# Side-chain replacements in a minibinder against a clan AA aspartic protease

The target is the clan AA aspartic protease from Candidatus Bathyarchaeota archaeon.

Target sequence: MEGVEVAEWPHRQVNETYAPVLGVNIVGPAGNFPAEGELPVRLDTGYEGFLLVSEDLYRRLRLRLSEMPKEMWATGRTVTGETLILRRAHVMIQVPKAKIMLEGYGETFRGNTEDLLGLRFLEAIKISLNGPEKKTYLHQPTL

Starting binder sequence: QKKEREVDAEAVKKVLKEKVDLPVEVAEAKLVRYGDKVRIRVKLKNGAEFMVVLDAEDVKDLL

Backbone model:
């Protein structure tokens, strides 16, 4: 049995299937996004980092003012073998439904149009995925 | 590991107003120095909290 549920979200339809999402509010030097409520962001265990945001959102939040030293930026490779450099900036992430705030980082790369929550984010919370219900549940974290 | 230290909220406000529009006053601020960079954690009076990274040379008065 899972712990006490503190929030839930329906999965989001993506083409012919459903993807788990979690609602967050991203806080940077230029304010928070969205201005009210939450942004549903896809949970993606294939992304190793904390938060991936589109280039547009990275710019809108002015995350360049919060960038970590370049030594801390991640690198990867595209399917064509090109080196992919991920900018990395300090961010605060709120989960409004659960009234929690997490310190983490946000990343982007040239051409990115996706927003994702990755494995590093999932290390900070306790969730369960219910496929038949098409819902994600957030539970009270155990210490 | 690295200890952040409290810094004067008004001094941080003055530095940040040149870079971003702050909707409310700074309630508290803490900083840590990483070589030639400084990370400043800022908490505004409306509860907003964020971090900026600045060149240490540009904020000598805070150090």
């Amino acid at each position: 049995m899972e712990g006490v549920e503190v929030a839930e979200w329906p999965h989001r339809q993506v083409n012919e299937t459903y993807a788990p999402v979690l609602g967050v509010n991203i806080v940077g030097p230029a304010g928070n996004f969205p201005a009210e409520g939450e942004l549903p962001v896809r949970l993606d265990t294939g992304y190793e980092g904390f938060l991936l945001v589109s280039e547009d959102l990275y710019r809108r939040l002015r995350l360049r003012l919060s960038e970590m030293p370049k030594e801390m930026w991640a690198t990867g490779r595209t399917v064509t073998g090109e080196t992919l450099i991920l900018r990395r900036a300090h961010v605060m992430i709120q989960v409004p439904k659960a009234k929690i705030m997490l310190e983490g980082y946000g990343e982007t790369f040239r051409g990115n149009t996706e927003d994702l929550l990755g494995l590093r984010f999932l290390e900070a919370i306790k969730i369960s995925l219910n496929g038949p219900e098409k819902k994600t549940y957030l539970h009270q974290p155990t210490l | 590991q690295k200890k952040e230290r409290e810094v004067d909220a008004e001094a941080v406000k003055k530095v940040l107003k040149e870079k971003v529009d702050l909707p409310v006053e700074v309630a508290e601020a803490k900083l840590v120095r990483y070589g030639d960079k400084v990370r400043i954690r800022v908490k505004l009076k409306n509860g907003a909290e964020f971090m900026v990274v600045l060149d240490a040379e540009d904020v000598k008065d805070l150090l």

Every structure and binding outcome here comes from a computed prediction, and none has been measured.

## 1. Mutant Val32Ala

The Val32Ala mutant is predicted to bind more tightly than the starting design, our first baseline. Binder position 32, on strand 1, makes no steady target contact as either valine or alanine. What changes is the binder's nearby Tyr34, which now rests against target His90 and hydrogen-bonds to it. The smaller side chain may let the strand settle differently, so the benefit looks indirect. Ala32 is carried forward.

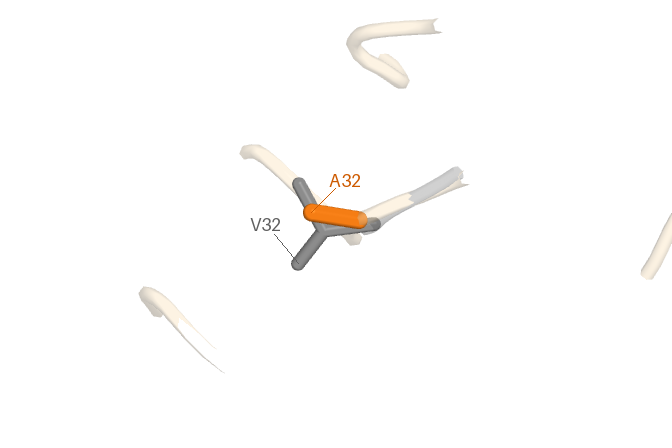
Val32Ala, with the old side chain in gray and the new one in orange; target residues are blue in the close-ups, but none is near enough to appear here. Dashes in these pictures mark polar contacts in a single prediction; a bond that most other predictions lack is treated as absent in the text.

## 2. Mutant Tyr34Arg/Phe50Leu

The modeling suggests that Tyr34Arg/Phe50Leu greatly loosens binding relative to the baseline. Before the change, binder Tyr34 touches target Pro69 and hydrogen-bonds to His90, while binder Phe50, on strand 3, covers the target's Gly28 and Pro29. The mutant cannot be placed reliably, so there are no new contacts to read. Aromatic rings fit well against proline and glycine, and losing those flat surfaces could explain the drop, but neither replacement can be blamed alone. Both are discarded.

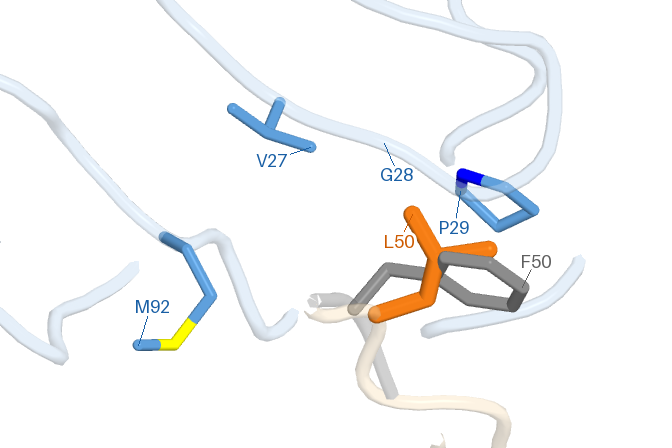
Phe50Leu, with the mutant overlaid on the earlier pose beside target Val27, Gly28, Pro29 and Met92.

## 3. Mutant Ala48Leu/Met51Ile

With Ala48Leu/Met51Ile, interaction with the target is predicted to be more favorable. Both positions lie on binder strand 3. Ala48 has no steady contact, whereas leucine reaches target Val27 and Asn32. Ile51 keeps methionine's backbone hydrogen bond to target Ser66 and its packing against His90 and Glu103, and it restores a contact with target Met92 seen in the starting design. Fuller nonpolar packing is a plausible reason, though the credit cannot be divided. Both replacements join the baseline.

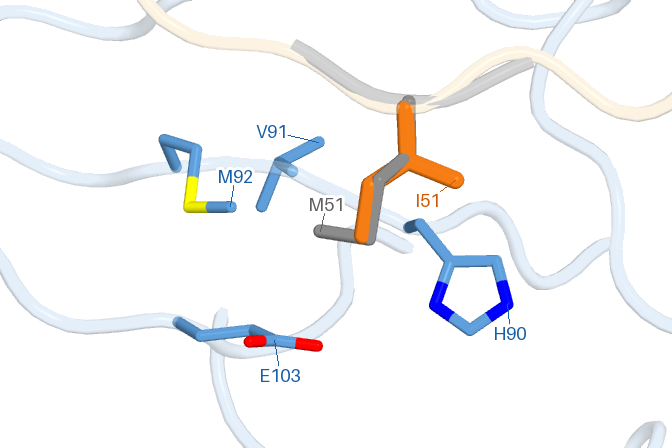
Met51Ile beside target His90, Val91, Met92 and Glu103.

## 4. Mutant Glu49Gln

In the case of Glu49Gln, predicted affinity stays about where it is. On binder strand 3, Glu49 lies against target Met92 and Met101, and glutamine keeps only the Met101 contact. The glutamate has no salt bridge to the target, which may be why a neutral side chain of similar size does about as well. The baseline keeps Glu49.

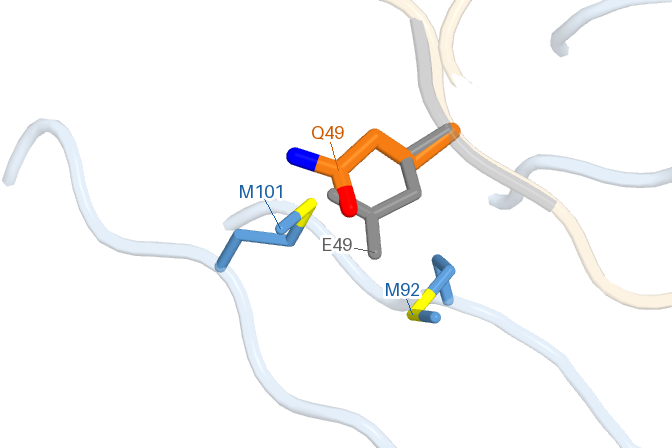
Glu49Gln next to target Met92 and Met101.

## 5. Mutant Leu22Asn/Val53Ile

After Leu22Asn/Val53Ile, computed affinity is lower. In a binder loop, Leu22 grazes target Pro29, and asparagine grazes Ala30 instead. On strand 3, Ile53 preserves valine's main-chain hydrogen bond with target Leu65 and its contact with Ser66. It also reaches target His90, while binder Arg39 loses its own contact with that residue. The extra methyl group may crowd this spot, or the loop may miss a nonpolar side chain; the pair cannot tell us which. Neither is kept.

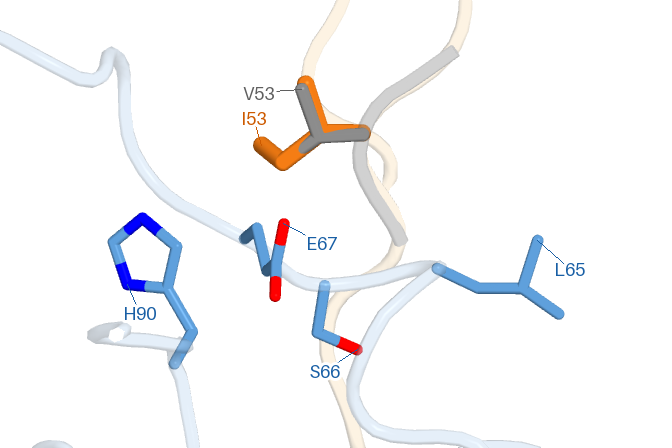
Val53Ile among target Leu65, Ser66, Glu67 and His90.

## 6. Mutant Val20Leu

For Val20Leu, the predicted strength of binding grows. On binder helix 1, valine touches target Pro29 and Arg62, whereas leucine sits against target Leu65 and makes a backbone hydrogen bond to Arg62.

The neighbors adjust too. Binder Lys19 gives up its contacts with target Arg62 and Leu65, and binder Asp21 gains a backbone hydrogen bond to that arginine. The binder's Leu22 now packs against target Pro29, and its Tyr34 reaches target Met72. The longer side chain seems to reseat the helix and adjoining loop against the target. Leu20 enters the baseline.

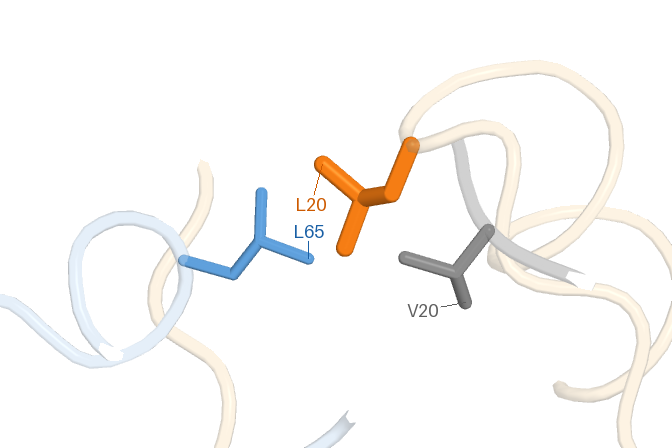
Val20Leu near target Leu65, with the old binder overlaid on the new pose.

## 7. Mutant Ile51Glu

The Ile51Glu mutant is predicted to bind far less tightly than the baseline. Binder Ile51 nestles among target His90, Met92 and Glu103, and with glutamate no dependable complex emerges. A carboxylate here would probably have to shed water and sit close to the target's negatively charged Glu103, both of which cost energy. Ile51 stays.

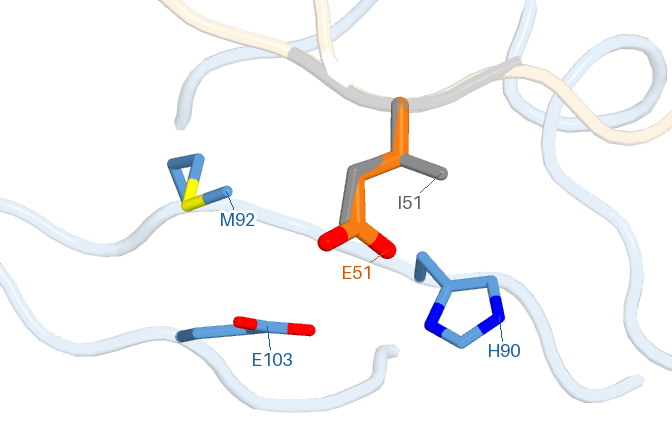
Ile51Glu, with the mutant superimposed on the earlier pose near target His90, Met92 and Glu103.

## 8. Mutant Leu48Met/Val53Leu

The modeling suggests that Leu48Met/Val53Leu weakens binding sharply. In the baseline, binder Leu48 meets target Val27 and Asn32, and binder Val53 pairs its backbone with target Leu65. The mutant's placement is too uncertain to show what becomes of these contacts. Both replacements remain nonpolar, but methionine is more flexible than leucine, and leucine lacks the beta branching that suits valine to a strand. Either or both could matter, and the baseline is unchanged.

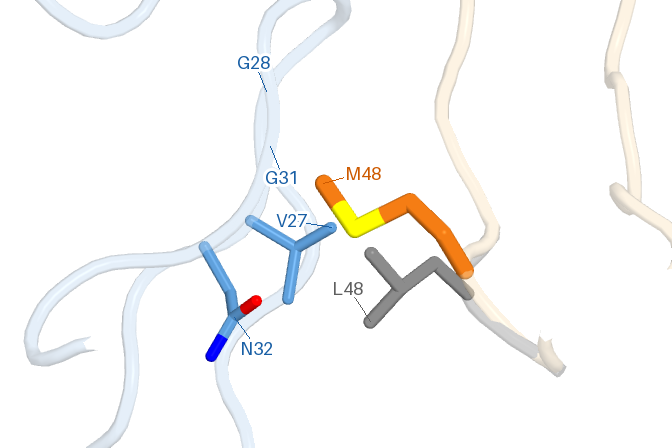
Leu48Met, with the mutant overlaid on the earlier pose beside target Val27, Gly28, Gly31 and Asn32.

## 9. Mutant Leu48Ile

With Leu48Ile, interaction with the target is expected to be less favorable. Leucine fits against target Val27 and Asn32, but isoleucine only brushes Val27. Farther away, the backbone hydrogen bonding to target Arg62 reverts from binder Leu20 and Asp21 to Lys19, and Leu20 takes over from Leu22 against target Pro29. Since leucine and isoleucine are isomers, shape is the likely cause: branching closer to the backbone seems to fill this site less well. Leu48 is retained.

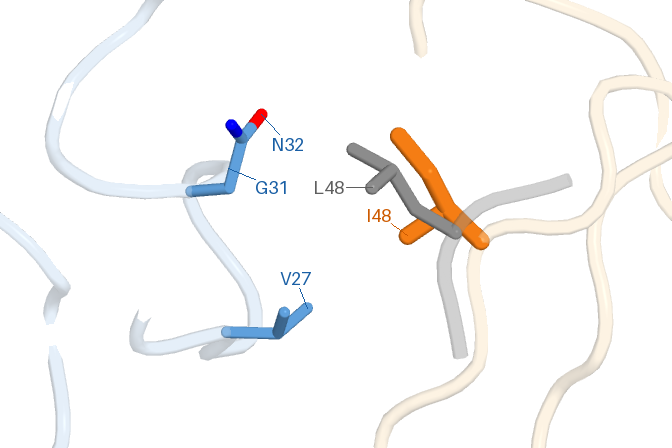
Leu48Ile alongside target Val27, Gly31 and Asn32.

## 10. Mutant Glu49Gln

When Glu49Gln is made on the baseline that now carries Leu20, predicted affinity hardly moves. Glutamine again holds on to target Met101 and lets go of Met92, and this time binder Tyr34 also loses touch with target Met72. The repeat supports the idea that the negative charge at binder position 49 contributes little. The replacement is not adopted.

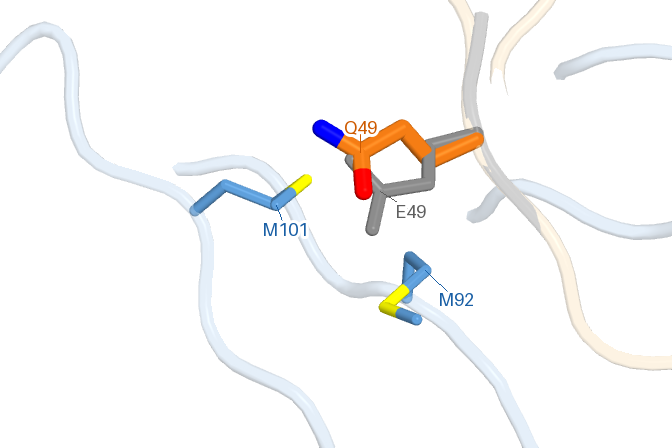
Glu49Gln with target Met92 and Met101.

## 11. Mutant Tyr34Phe

After Tyr34Phe, computed affinity is about the same. Binder Tyr34 contacts target Pro69, Met72 and His90 and hydrogen-bonds to the histidine, while phenylalanine, lacking the hydroxyl, has no lasting target contact. The contacts do not explain why this costs so little. The result also cautions against crediting the gain from Val32Ala entirely to the tyrosine's hydrogen bond. Tyr34 remains.

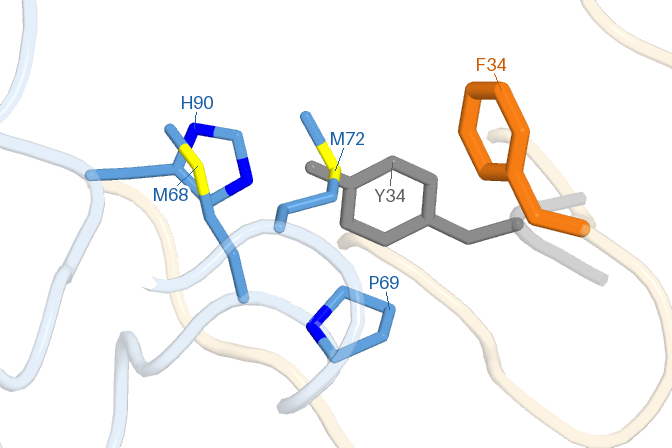
Tyr34Phe near target Met68, Pro69, Met72 and His90.

## 12. Mutant Ile51His

For Ile51His, the predicted strength of binding falls steeply. No trustworthy arrangement replaces the one in which binder Ile51 fits against target His90, Met92 and Glu103. Histidine is mostly neutral, so repulsion between negative charges cannot account for both this result and the glutamate one. More likely the site prefers a nonpolar side chain, such as isoleucine or the original methionine, and accommodates a rigid polar ring poorly. The baseline keeps Ile51.

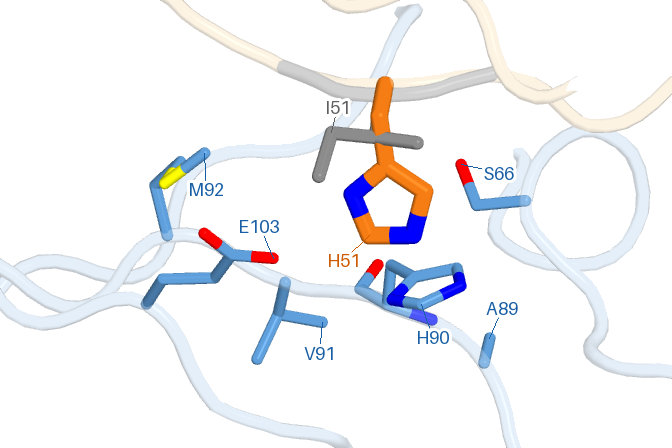
Ile51His, with the mutant placed on the earlier pose among target Ser66, Ala89, His90, Val91, Met92 and Glu103.

## 13. Mutant Arg39Met

The Arg39Met mutant is predicted to bind about as tightly as the baseline. On binder strand 2, Arg39 leans on target His90 and forms a salt bridge with target Glu103. Methionine keeps the packing without the bridge, and binder Tyr34 loses its contacts with target Met72 and His90. Salt bridges often give little net benefit because water solvates the separate charges well, which may apply here. Arg39 stays.

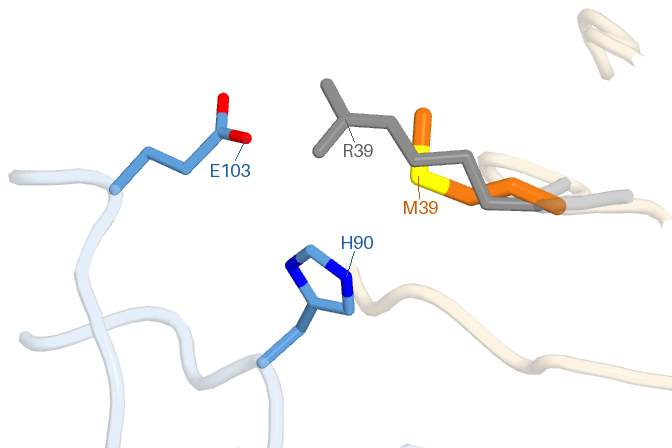
Arg39Met beside target His90 and Glu103.

## 14. Mutant Val52Ser

The modeling suggests that Val52Ser makes binding much looser than in the baseline. Val52, on binder strand 3, rests on target Pro29, and the serine mutant has no well-defined bound position. Serine is smaller, polar and less inclined to form a strand. It could therefore both uncover the proline and unsettle the strand that supplies much of the interface. The replacement is dropped.

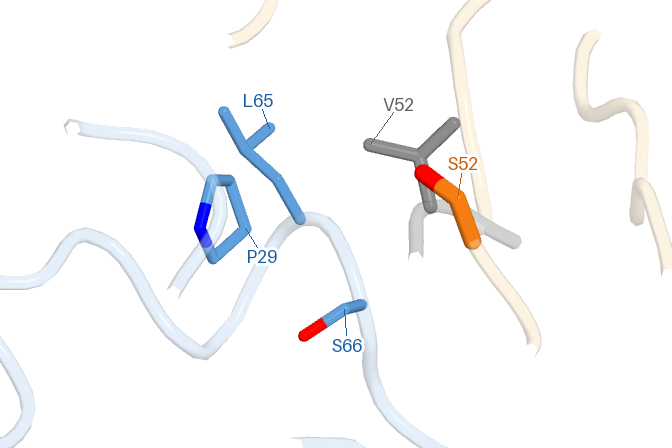
Val52Ser near target Pro29, Leu65 and Ser66.

## 15. Mutant Val52Asn

With Val52Asn, interaction with the target is predicted to be strongly disfavored. Again, valine's contact with target Pro29 gives way to a complex too uncertain to interpret. Asparagine is larger than serine, so lost volume alone is an unlikely explanation. Both are polar and lack beta branching, which points to a need for valine's nonpolar surface, its strand preference, or both. Binder Val52 is kept.

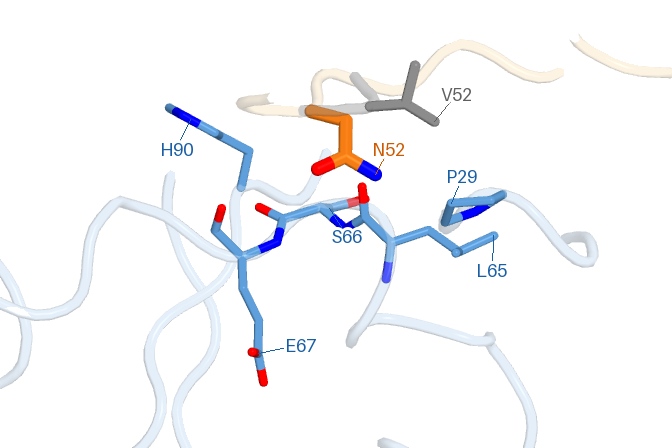
Val52Asn, with the mutant overlaid on the earlier pose beside target Pro29, Leu65, Ser66, Glu67 and His90.

## 16. Mutant Asp21Asn

In the case of Asp21Asn, affinity is expected to stay roughly level. This binder loop residue hydrogen-bonds to target Arg62 through its backbone, and asparagine does the same. An aspartate near an arginine might suggest a salt bridge, but the modeled contact does not use the charge, which probably explains the tolerance. Asp21 remains in the baseline.

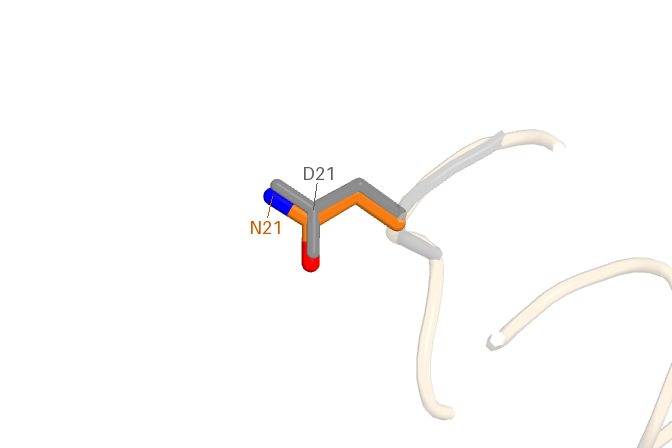
Asp21Asn, with no target residue close enough to be drawn.

## 17. Mutant Arg39Leu

After Arg39Leu, predicted affinity is essentially unchanged. Like methionine, leucine still lies against target His90 but cannot form the salt bridge to Glu103. Binder Tyr34 also loses its packing with target Pro69 and Met72 and its hydrogen bond to His90. Taken together, the replacements at binder position 39 suggest that a hydrocarbon surface serves about as well as arginine. The baseline is left as it is.

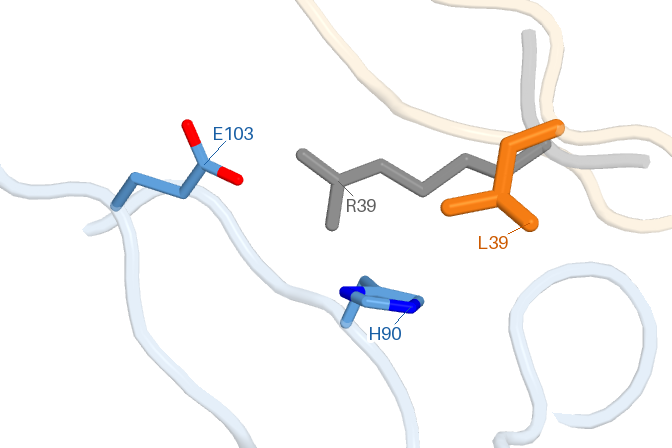
Arg39Leu next to target His90 and Glu103.

## 18. Mutant Leu22Trp

For Leu22Trp, the computed strength of binding shrinks greatly. Binder Leu22 touches target Pro29, and tryptophan spreads across Pro29, Ala30 and Leu65. Meanwhile, binder Leu20 and Asp21 lose their backbone hydrogen bonds to target Arg62. The bulky ring may push the loop out of position, so that broader contact at this residue comes with a poorer fit around it. Leu22 is retained.

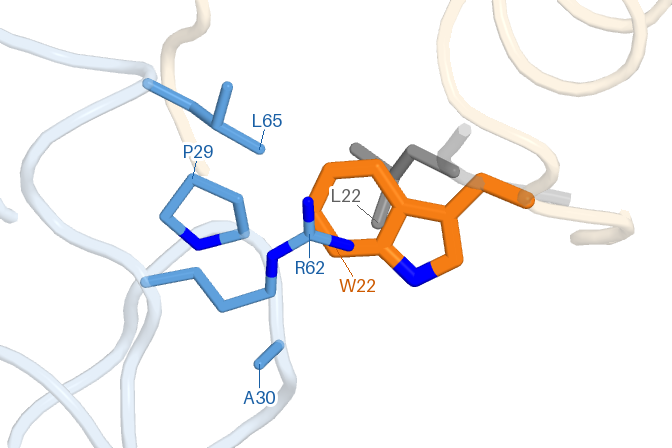
Leu22Trp among target Pro29, Ala30, Arg62 and Leu65.

## The final design and what the target wants

The best design is the one from mutant 6, carrying Val20Leu/Val32Ala/Ala48Leu/Met51Ile. It is predicted to bind far better than the starting binder, and its interface is modeled with confidence.

Final sequence: QKKEREVDAEAVKKVLKEKLDLPVEVAEAKLARYGDKVRIRVKLKNGLEFIVVLDAEDVKDLL

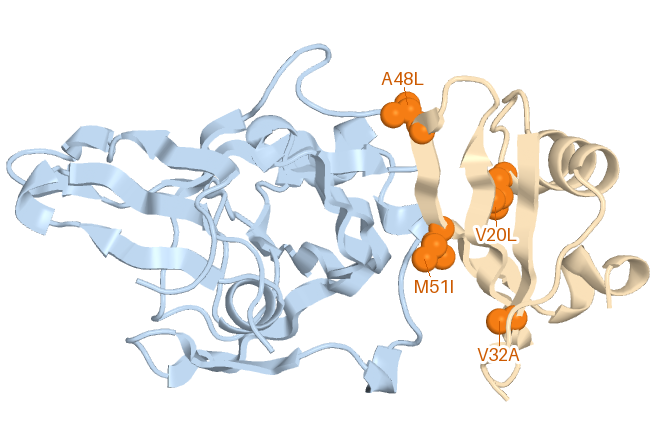
The whole final complex, with the target in pale blue, the binder in pale orange and the side chains that differ from the start as orange spheres.

The predictions favor an interface built on binder strand 3, with well-fitting nonpolar side chains. The binder's Leu48 meets target Val27 and Asn32, its Ile51 meets target His90, Met92 and Glu103, and its Val52 covers target Pro29. Binder Phe50 and Val53 also look worth keeping, although they are only replaced in double mutants. Backbone hydrogen bonds to target Leu65 and Ser66 hold this strand in the model.

Elsewhere on the binder, the predictions favor a small alanine at 32 and leucines at 20 and 22, with the backbone of residues 20 and 21 able to reach target Arg62. They tolerate neutral replacements at binder positions 21, 39 and 49, and phenylalanine at 34. Binder Arg41 forms a salt bridge with target Glu103, but its contribution is untested.

What the predictions argue against is a polar or charged side chain at binder position 51, a polar one at 52, tryptophan's bulk at 22 and isoleucine's branching at 48. Along strand 3, even a conservative nonpolar replacement needs the appropriate shape.